# Fitting a minibinder to a Fido domain protein

How can a small protein cover a greasy patch that is ringed with charge? That is the problem on this mostly helical surface of a Fido domain-containing protein from Rubrimonas cliftonensis, where leucine, proline and methionine lie beside arginines and acidic residues.

Target sequence: MLDGYALLDDMLASGVDLFALGASHRLIELNHRVLCGTDPARRADFKRHLALTERRFYEDRAAGADAFFDWVSRADRAPPLVWATALYVRVVSAPQLFLEGNQRTATLMASFALVRAGRPPLVVTPEGAPALARISARCRAIPRARWTAPLEIALMERRLRRHLARTLDPVFLRSRHAA

Starting 70-residue minibinder: MSNETVTVEVNKRQLGRLIFYAGALNESPVYRTPEVVEAHARFKAAYNEHFGGEEDLEELLEEVQEEFDQ

In silico complex, binder last:
């Protein structure tokens, strides 16, 4: 997670849009950092798994990068909280964007969307973690090809938005600074 | 395209549920459509005309949201 935030900080500082088509290699690197960080020895141990995740991301046209960026092209990106929750649900619902680490990577992607718009990142507190885990589990159970998926997804986006509205409060920013 | 309409009988809770669902769709950056936006507006107008008005509707929608969030 820390290595993922470092990548996001670099992109925010340089003004790079993580959701632009040319940023696909940054998306897969974000996922790789979630899986095994940046330590070369750890990455060597995970070499085969990282290669499989990259192949799935680029070659599975229904689940991977092509489908994701097509979805991005159809999305209205405002307001930021609406966009961030739609991103999260899109990454986690079926078929998931990545082979593995979808919940953690979706958290980072949603956080990028929020922070880029001047909003607090998605913070997973011990108090909030069970509710987010339940939301993630329900999202995983929604196949986007199902005829009812638009409603199921919209309802999960709303539920996640309500959760974030309670957890993105400036109080969390004051608590972080006070610590 | 046909401009035909139909009239259906709904009770307060049925209409509240439809407003809840249509409202959720209208919030989605990908799934919002003009047809559902219009239907949602018509459902709210009917609710406000025939039942307890906007404050009553807000209470019902929050109850439905809490049930969904379980």
């Amino acid at each position: 997670m820390l290595d993922g935030y470092a990548l996001l900080d670099d992109m925010l500082a340089s003004g790079v849009d993580l959701f632009a088509l040319g940023a696909s290699h940054r998306l897969i690197e974000l996922n790789h950092r979630v899986l095994c960080g940046t330590d070369p020895a750890r990455r060597a141990d995970f070499k085969r798994h990282l290669a499989l995740t990259e192949r799935r991301f680029y070659e599975d046209r229904a689940a991977g990068a092509d489908a994701f960026f097509d979805w991005v092209s159809r999305a209205d990106r405002a307001p930021p909280l609406v966009w961030a929750t739609a991103l999260y649900v899109r990454v986690v619902s079926a078929p998931q964007l990545f082979l593995e680490g979808n919940q953690r990577t979706a958290t980072l992607m949603a956080s990028f969307a929020l922070v880029r718009a001047g909003r607090p990142p998605l913070v997973v507190t011990p108090e909030g973690a069970p509710a987010l885990a339940r939301i993630s589990a329900r999202c995983r159970a929604i196949p986007r090809a199902r005829w009812t998926a638009p409603l199921e997804i919209a309802l999960m986006e709303r539920r996640l938005r309500r959760h974030l509205a309670r957890t993105l409060d400036p109080v969390f920013l004051r608590s972080r600074h006070a610590a | 395209m046909s401009n035909e309409t139909v009239t259906v009988e709904v009770n307060k809770r049925q209409l509240g549920r439809l407003i809840f669902y249509a409202g959720a769709l209208n919030e989605s950056p990908v799934y919002r459509t003009p047809e559902v936006v219009e239907a949602h507006a018509r459902f709210k107008a009917a609710y406000n005309e025939h039942f307890g008005g906007e404050e009553d509707l807000e209470e019902l929608l929050e109850e439905v949201q809490e049930e969904f969030d379980q």

All structures and binding effects here are computational predictions, not experimental measurements. Each step alters the running best and is compared with it.

## Step 1: Glycine 23 to methionine, glutamine 70 to tryptophan

Q: Tighter or looser binding after these substitutions?

A: Neither, really, in the prediction, so the starting design stays. In binder helix 1, Met23 rests against target Arg158, replacing glycine's backbone hydrogen bond. At the binder's tip, Trp70 lies against target Arg134 and Arg138, where glutamine made little contact. Backbone hydrogen bonds lost elsewhere may offset the new packing.

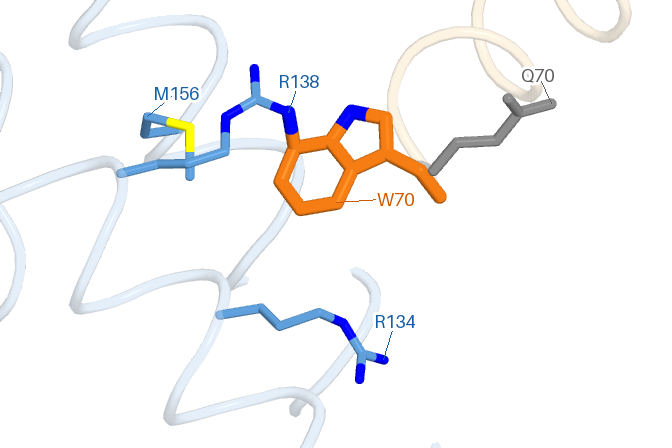
Glutamine 70 (gray) to tryptophan (orange), with target Arg134, Arg138 and Met156 in blue. Here and below, any dashes link polar atoms that lie close in one sampled model; the discussion ignores those that don't recur across predictions.

## Step 2: Leucine 25 to glutamine

Q: Pick the right word for this variant's binding: stronger or weaker?

A: Neither; it is computed to be about equal, and leucine stays. Leu25, in binder helix 1, sits against target Pro150 and Leu151, whereas polar glutamine only grazes that patch. The contacts do not explain why this loss is tolerated.

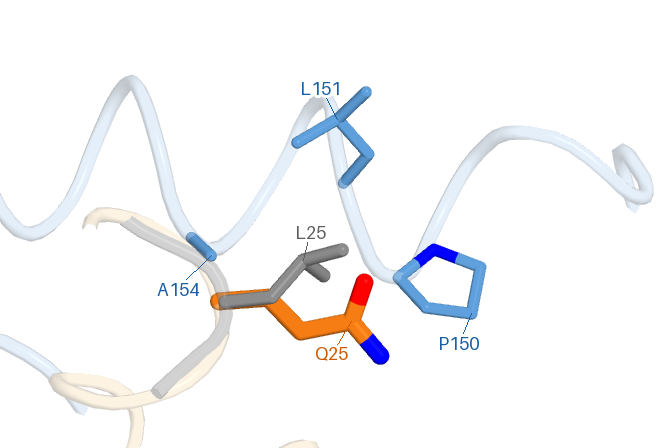
Leucine 25 to glutamine, beside target Pro150, Leu151 and Ala154.

## Step 3: Glycine 23 to aspartate

Q: Should this be considered a gain-of-binding variant?

A: Yes, it is predicted to gain binding and becomes the running best. Glycine's backbone hydrogen bond to target Arg158 gives way to a salt bridge, and binder Gln65 gains a hydrogen bond to the same arginine. Charge pairing is the likely benefit, since the variant with uncharged methionine here brought none.

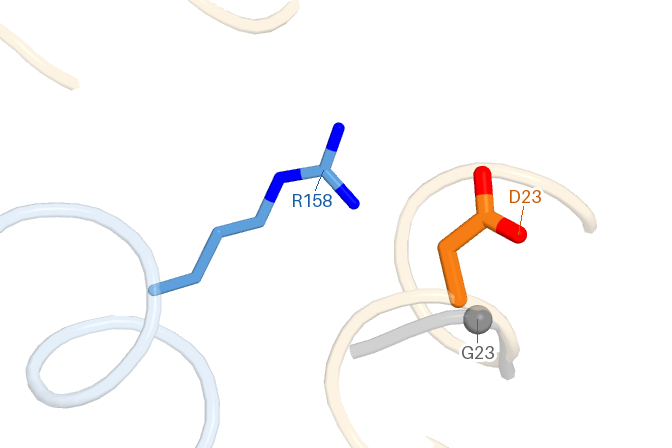
Glycine 23 to aspartate, with target Arg158.

## Step 4: Leucine 25 to glutamine, with Asp23 present

Q: What would you expect if this substitution were applied to the new running best?

A: Expect weaker binding, likely, so leucine stays. Close contact with target Pro150 and Leu151 again fades, and binder Ala24 leaves target Ala154. Lost nonpolar packing may be the cost, although similar losses were tolerated in step 2.

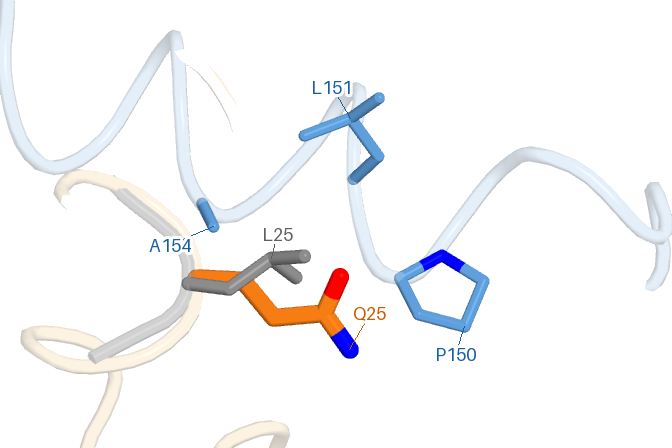
Leucine 25 to glutamine, near target Pro150, Leu151 and Ala154.

## Step 5: Leucine 25 to methionine, proline 29 to glycine

Q: Is this variant expected to keep, gain or lose binding?

A: It is likely to lose binding, and is set aside. Met25 preserves leucine's contacts with target Pro150 and Leu151. In the binder's loop, Pro29 nestles against target Asp76, Val82 and Ala86 and shares a backbone hydrogen bond with Asp76; flexible glycine gives up nearly all of this. The loop change is the likelier cause, though neither substitution is tested alone.

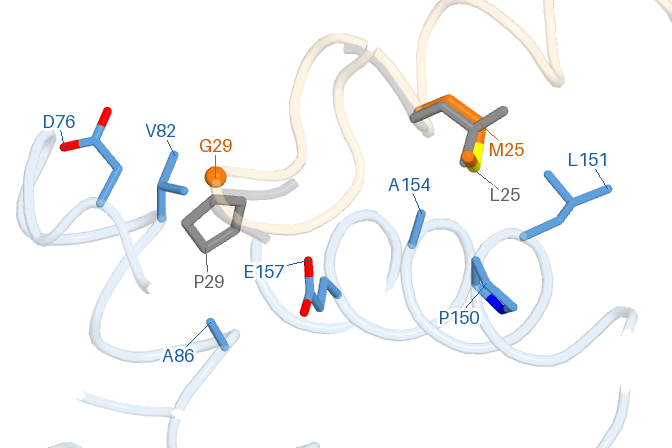
Proline 29 to glycine and leucine 25 to methionine, with target residues including Asp76, Val82, Ala86, Pro150 and Leu151.

## Step 6: Phenylalanine 20 to alanine, aspartate 69 to glutamate

Q: Tighter or looser binding after this pair?

A: Tighter, by prediction, and both are carried forward. In binder helix 1, Ala20 gives up phenylalanine's contact with target Leu155. In helix 3, the longer Glu69 keeps the salt bridge to target Arg159. Binder Leu61 and Glu62 now engage target Arg158, and binder Val64 meets target Leu155, while helix 1 sheds further packing. Helix 3 may be seating more closely, but neither substitution can take sole credit.

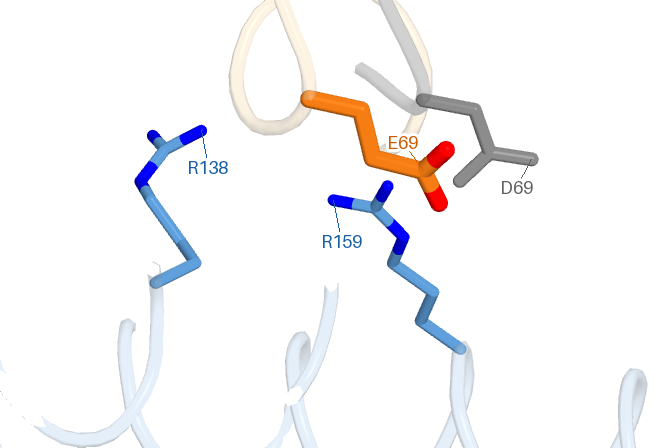
Aspartate 69 to glutamate, with target Arg138 and Arg159.

## Step 7: Glutamate 27 to tyrosine, glutamine 65 to leucine

Q: Which word fits this variant's binding: stronger or weaker?

A: Much weaker, as modelled, so neither is kept. Tyr27, in binder helix 1, loses glutamate's salt bridges to target Arg158 and Arg161. Leu65, in helix 3, touches target Arg159 but cannot make glutamine's hydrogen bonds to target Arg158 and the Leu155 backbone. Either loss could be responsible.

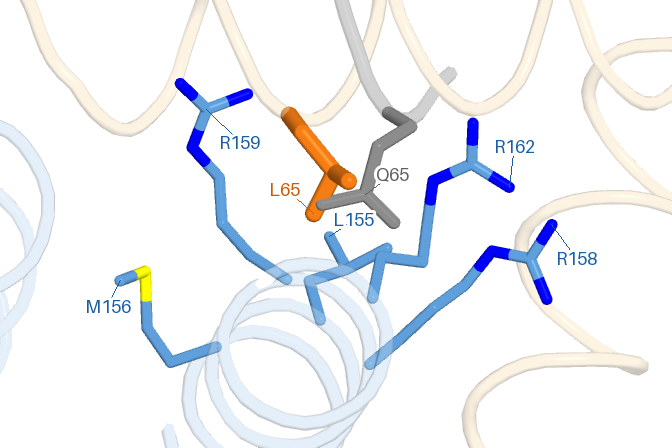
Glutamine 65 to leucine, among target Leu155, Met156, Arg158, Arg159 and Arg162.

## Step 8: Arginine 32 to lysine, phenylalanine 68 to glutamate

Q: Does this count as a gain-of-binding variant?

A: No, predicted binding falls sharply, and the running best stands. Lys32, in the binder's loop, keeps the positive charge yet loses the salt bridge to target Asp76. In binder helix 3, Phe68 covers target Glu152, Leu155 and Met156, whereas glutamate retains only Leu155. This step cannot separate the effects.

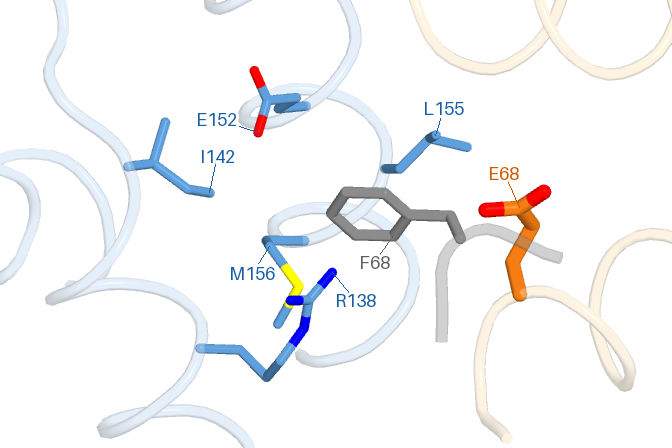
Phenylalanine 68 to glutamate, with target Arg138, Ile142, Glu152, Leu155 and Met156.

## Step 9: Leucine 25 to glutamine, with Ala20, Asp23 and Glu69 present

Q: What would you expect from the substitution in this setting?

A: Expect roughly unchanged binding; leucine remains. Binder Leu25 now rests only on target Pro150, and glutamine does the same, so there may be little to lose.

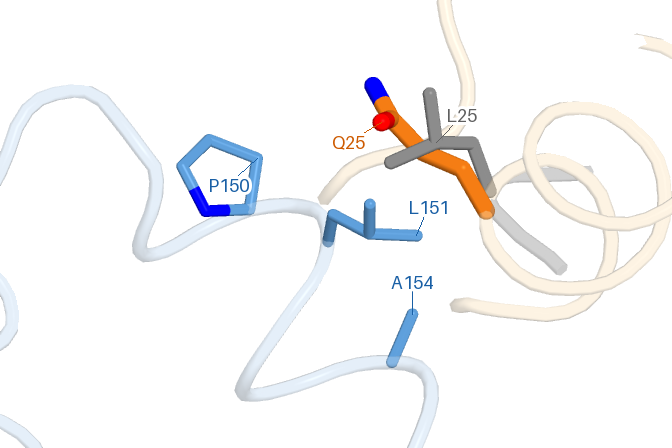
Leucine 25 to glutamine, alongside target Pro150, Leu151 and Ala154.

## Step 10: Glutamine 65 to serine

Q: Should we expect this variant to keep, gain or lose binding?

A: It is predicted to lose binding heavily, so glutamine stays. Binder Ser65 still hydrogen-bonds to target Arg158 and touches Arg162, but loses the packing against Arg158 and the bond to the target's Leu155 backbone. Serine is polar but probably too short.

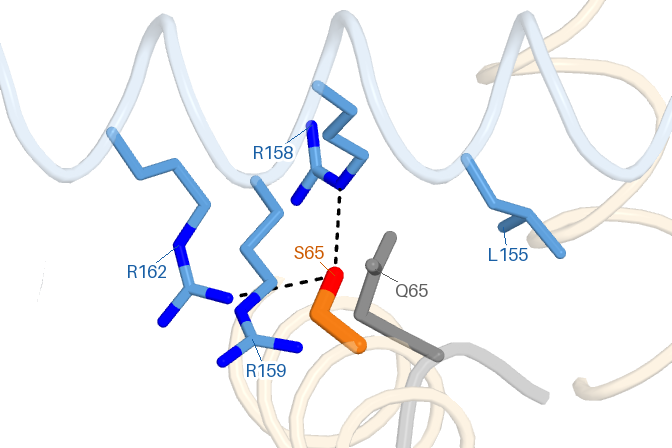
Glutamine 65 to serine, with target Leu155, Arg158, Arg159 and Arg162.

## Step 11: Phenylalanine 68 to glutamate

Q: Tighter or looser binding after this substitution alone?

A: Far looser in the model, so phenylalanine stays. The backbone hydrogen bond to target Arg138 survives, but the ring's contacts with target Glu152, Leu155 and Met156 vanish. A carboxylate probably suits neither the greasy surface nor the nearby acid. This alone could account for step 8, leaving the effect of binder Lys32 unknown.

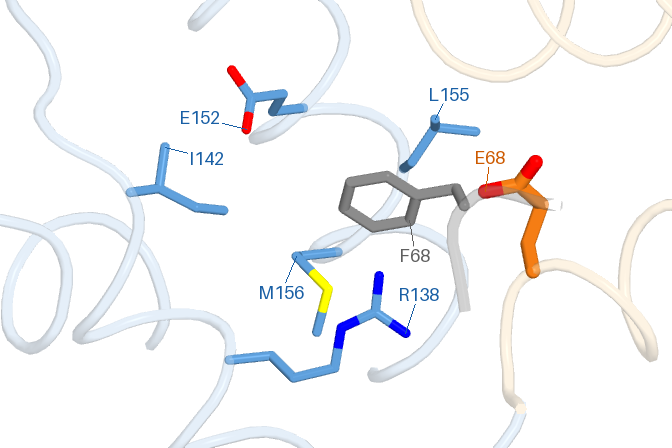
Phenylalanine 68 to glutamate, near target Arg138, Ile142, Glu152, Leu155 and Met156.

## Step 12: Glutamate 27 to aspartate

Q: Pick the word for this variant's binding: stronger or weaker?

A: Much weaker, by computation, so glutamate stays. Binder Glu27 pairs with target Arg158 and Arg161, while Asp27 holds only Arg161. The charge is identical, which suggests that glutamate's extra methylene supplies essential reach.

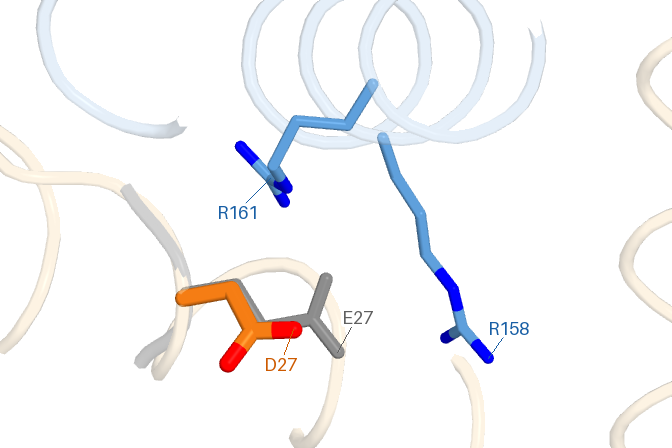
Glutamate 27 to aspartate, with target Arg158 and Arg161.

## Step 13: Glutamine 65 to arginine

Q: Should this be called a gain-of-binding variant?

A: No, a large loss is predicted, and the running best stands. Binder Arg65 cannot be placed reliably, so what replaces glutamine's hydrogen bonds is unknown. A bulky positive group among the target's arginines is plausibly repelled.

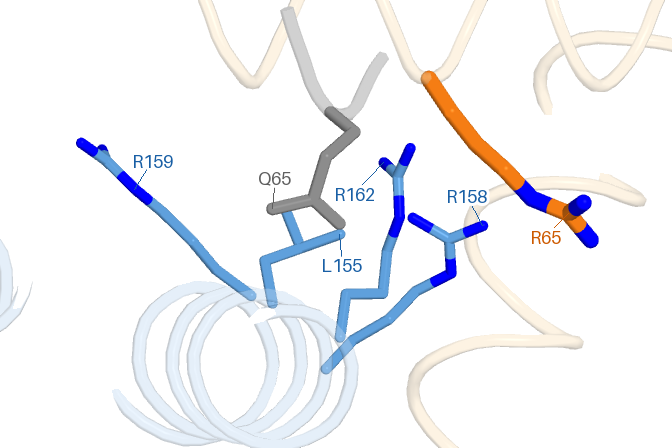
Glutamine 65 to arginine, with target Leu155, Arg158, Arg159 and Arg162.

## Step 14: Tyrosine 21 to lysine

Q: What would you expect if this substitution were made in binder helix 1?

A: Expect stronger binding, probably; this becomes the running best. Lysine lies against target Leu151 as tyrosine did, presumably through its hydrocarbon stem. Binder Leu25 regains target Leu151 and binder Pro29 reaches target Ala75, while binder Ala24 leaves target Leu155. These shifts may help, but the contacts offer no clear cause.

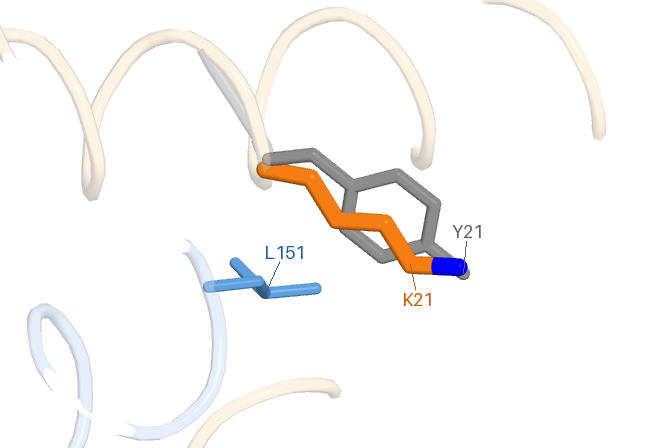
Tyrosine 21 to lysine, beside target Leu151.

## Step 15: Glutamate 69 to tyrosine

Q: Is this variant likely to keep, gain or lose binding?

A: It is expected to lose a great deal, so glutamate stays. Binder Tyr69 adds contacts with target Leu155 and Met156 but forfeits the salt bridge to Arg159. Binder Glu62 and Val64 also lose their holds on target Arg158 and Leu155, respectively. The added packing apparently cannot repay these losses.

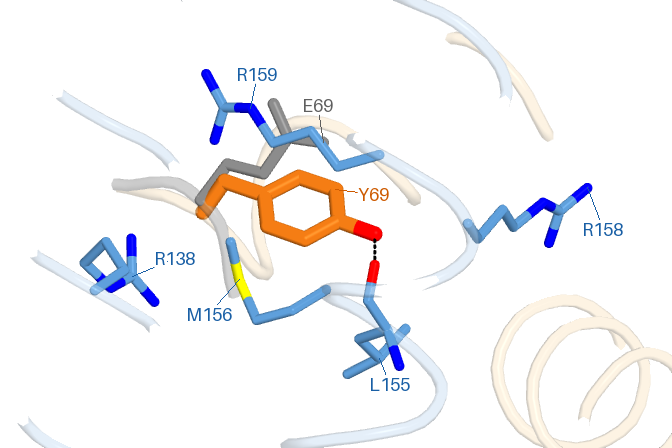
Glutamate 69 to tyrosine, among target Arg138, Leu155, Met156, Arg158 and Arg159.

## The resulting design

The overall best, from step 14, combines phenylalanine 20 to alanine, tyrosine 21 to lysine, glycine 23 to aspartate and aspartate 69 to glutamate. It is predicted to bind far better than the start, with a confidently modelled interface.

Final sequence: MSNETVTVEVNKRQLGRLIAKADALNESPVYRTPEVVEAHARFKAAYNEHFGGEEDLEELLEEVQEEFEQ

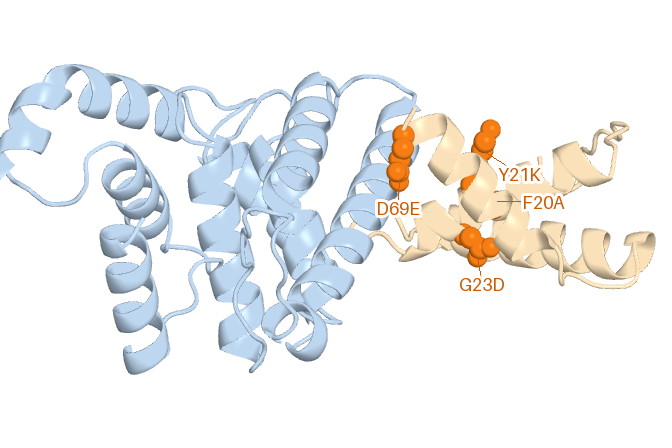
The final complex, with the target pale blue, the binder pale orange and the substituted side chains as orange spheres.

## What this target wants

The predictions favor acids that reach the target's arginines: binder Glu27 for Arg158 and Arg161, and binder Glu69 for Arg159, supported by binder Glu58 and Glu62. Aspartate at binder position 23 helps when introduced, although its salt bridge is not a steady feature of the final model. At binder position 65 they favor glutamine, which is uncharged and long enough to hydrogen-bond to the target's backbone.

They also favor nonpolar cover, especially binder Phe68 over target Leu155 and Met156, and probably binder Pro29 against target Val82 and Ala86. Beside target Leu151, lysine fares better than tyrosine at binder position 21, and leucine is the safer choice at the fairly tolerant position 25.

In the binder, the predictions argue against shortening Glu27, shortening Gln65 or making it positive, putting an acid in place of Phe68, and trading the charge of Glu69 for aromatic bulk.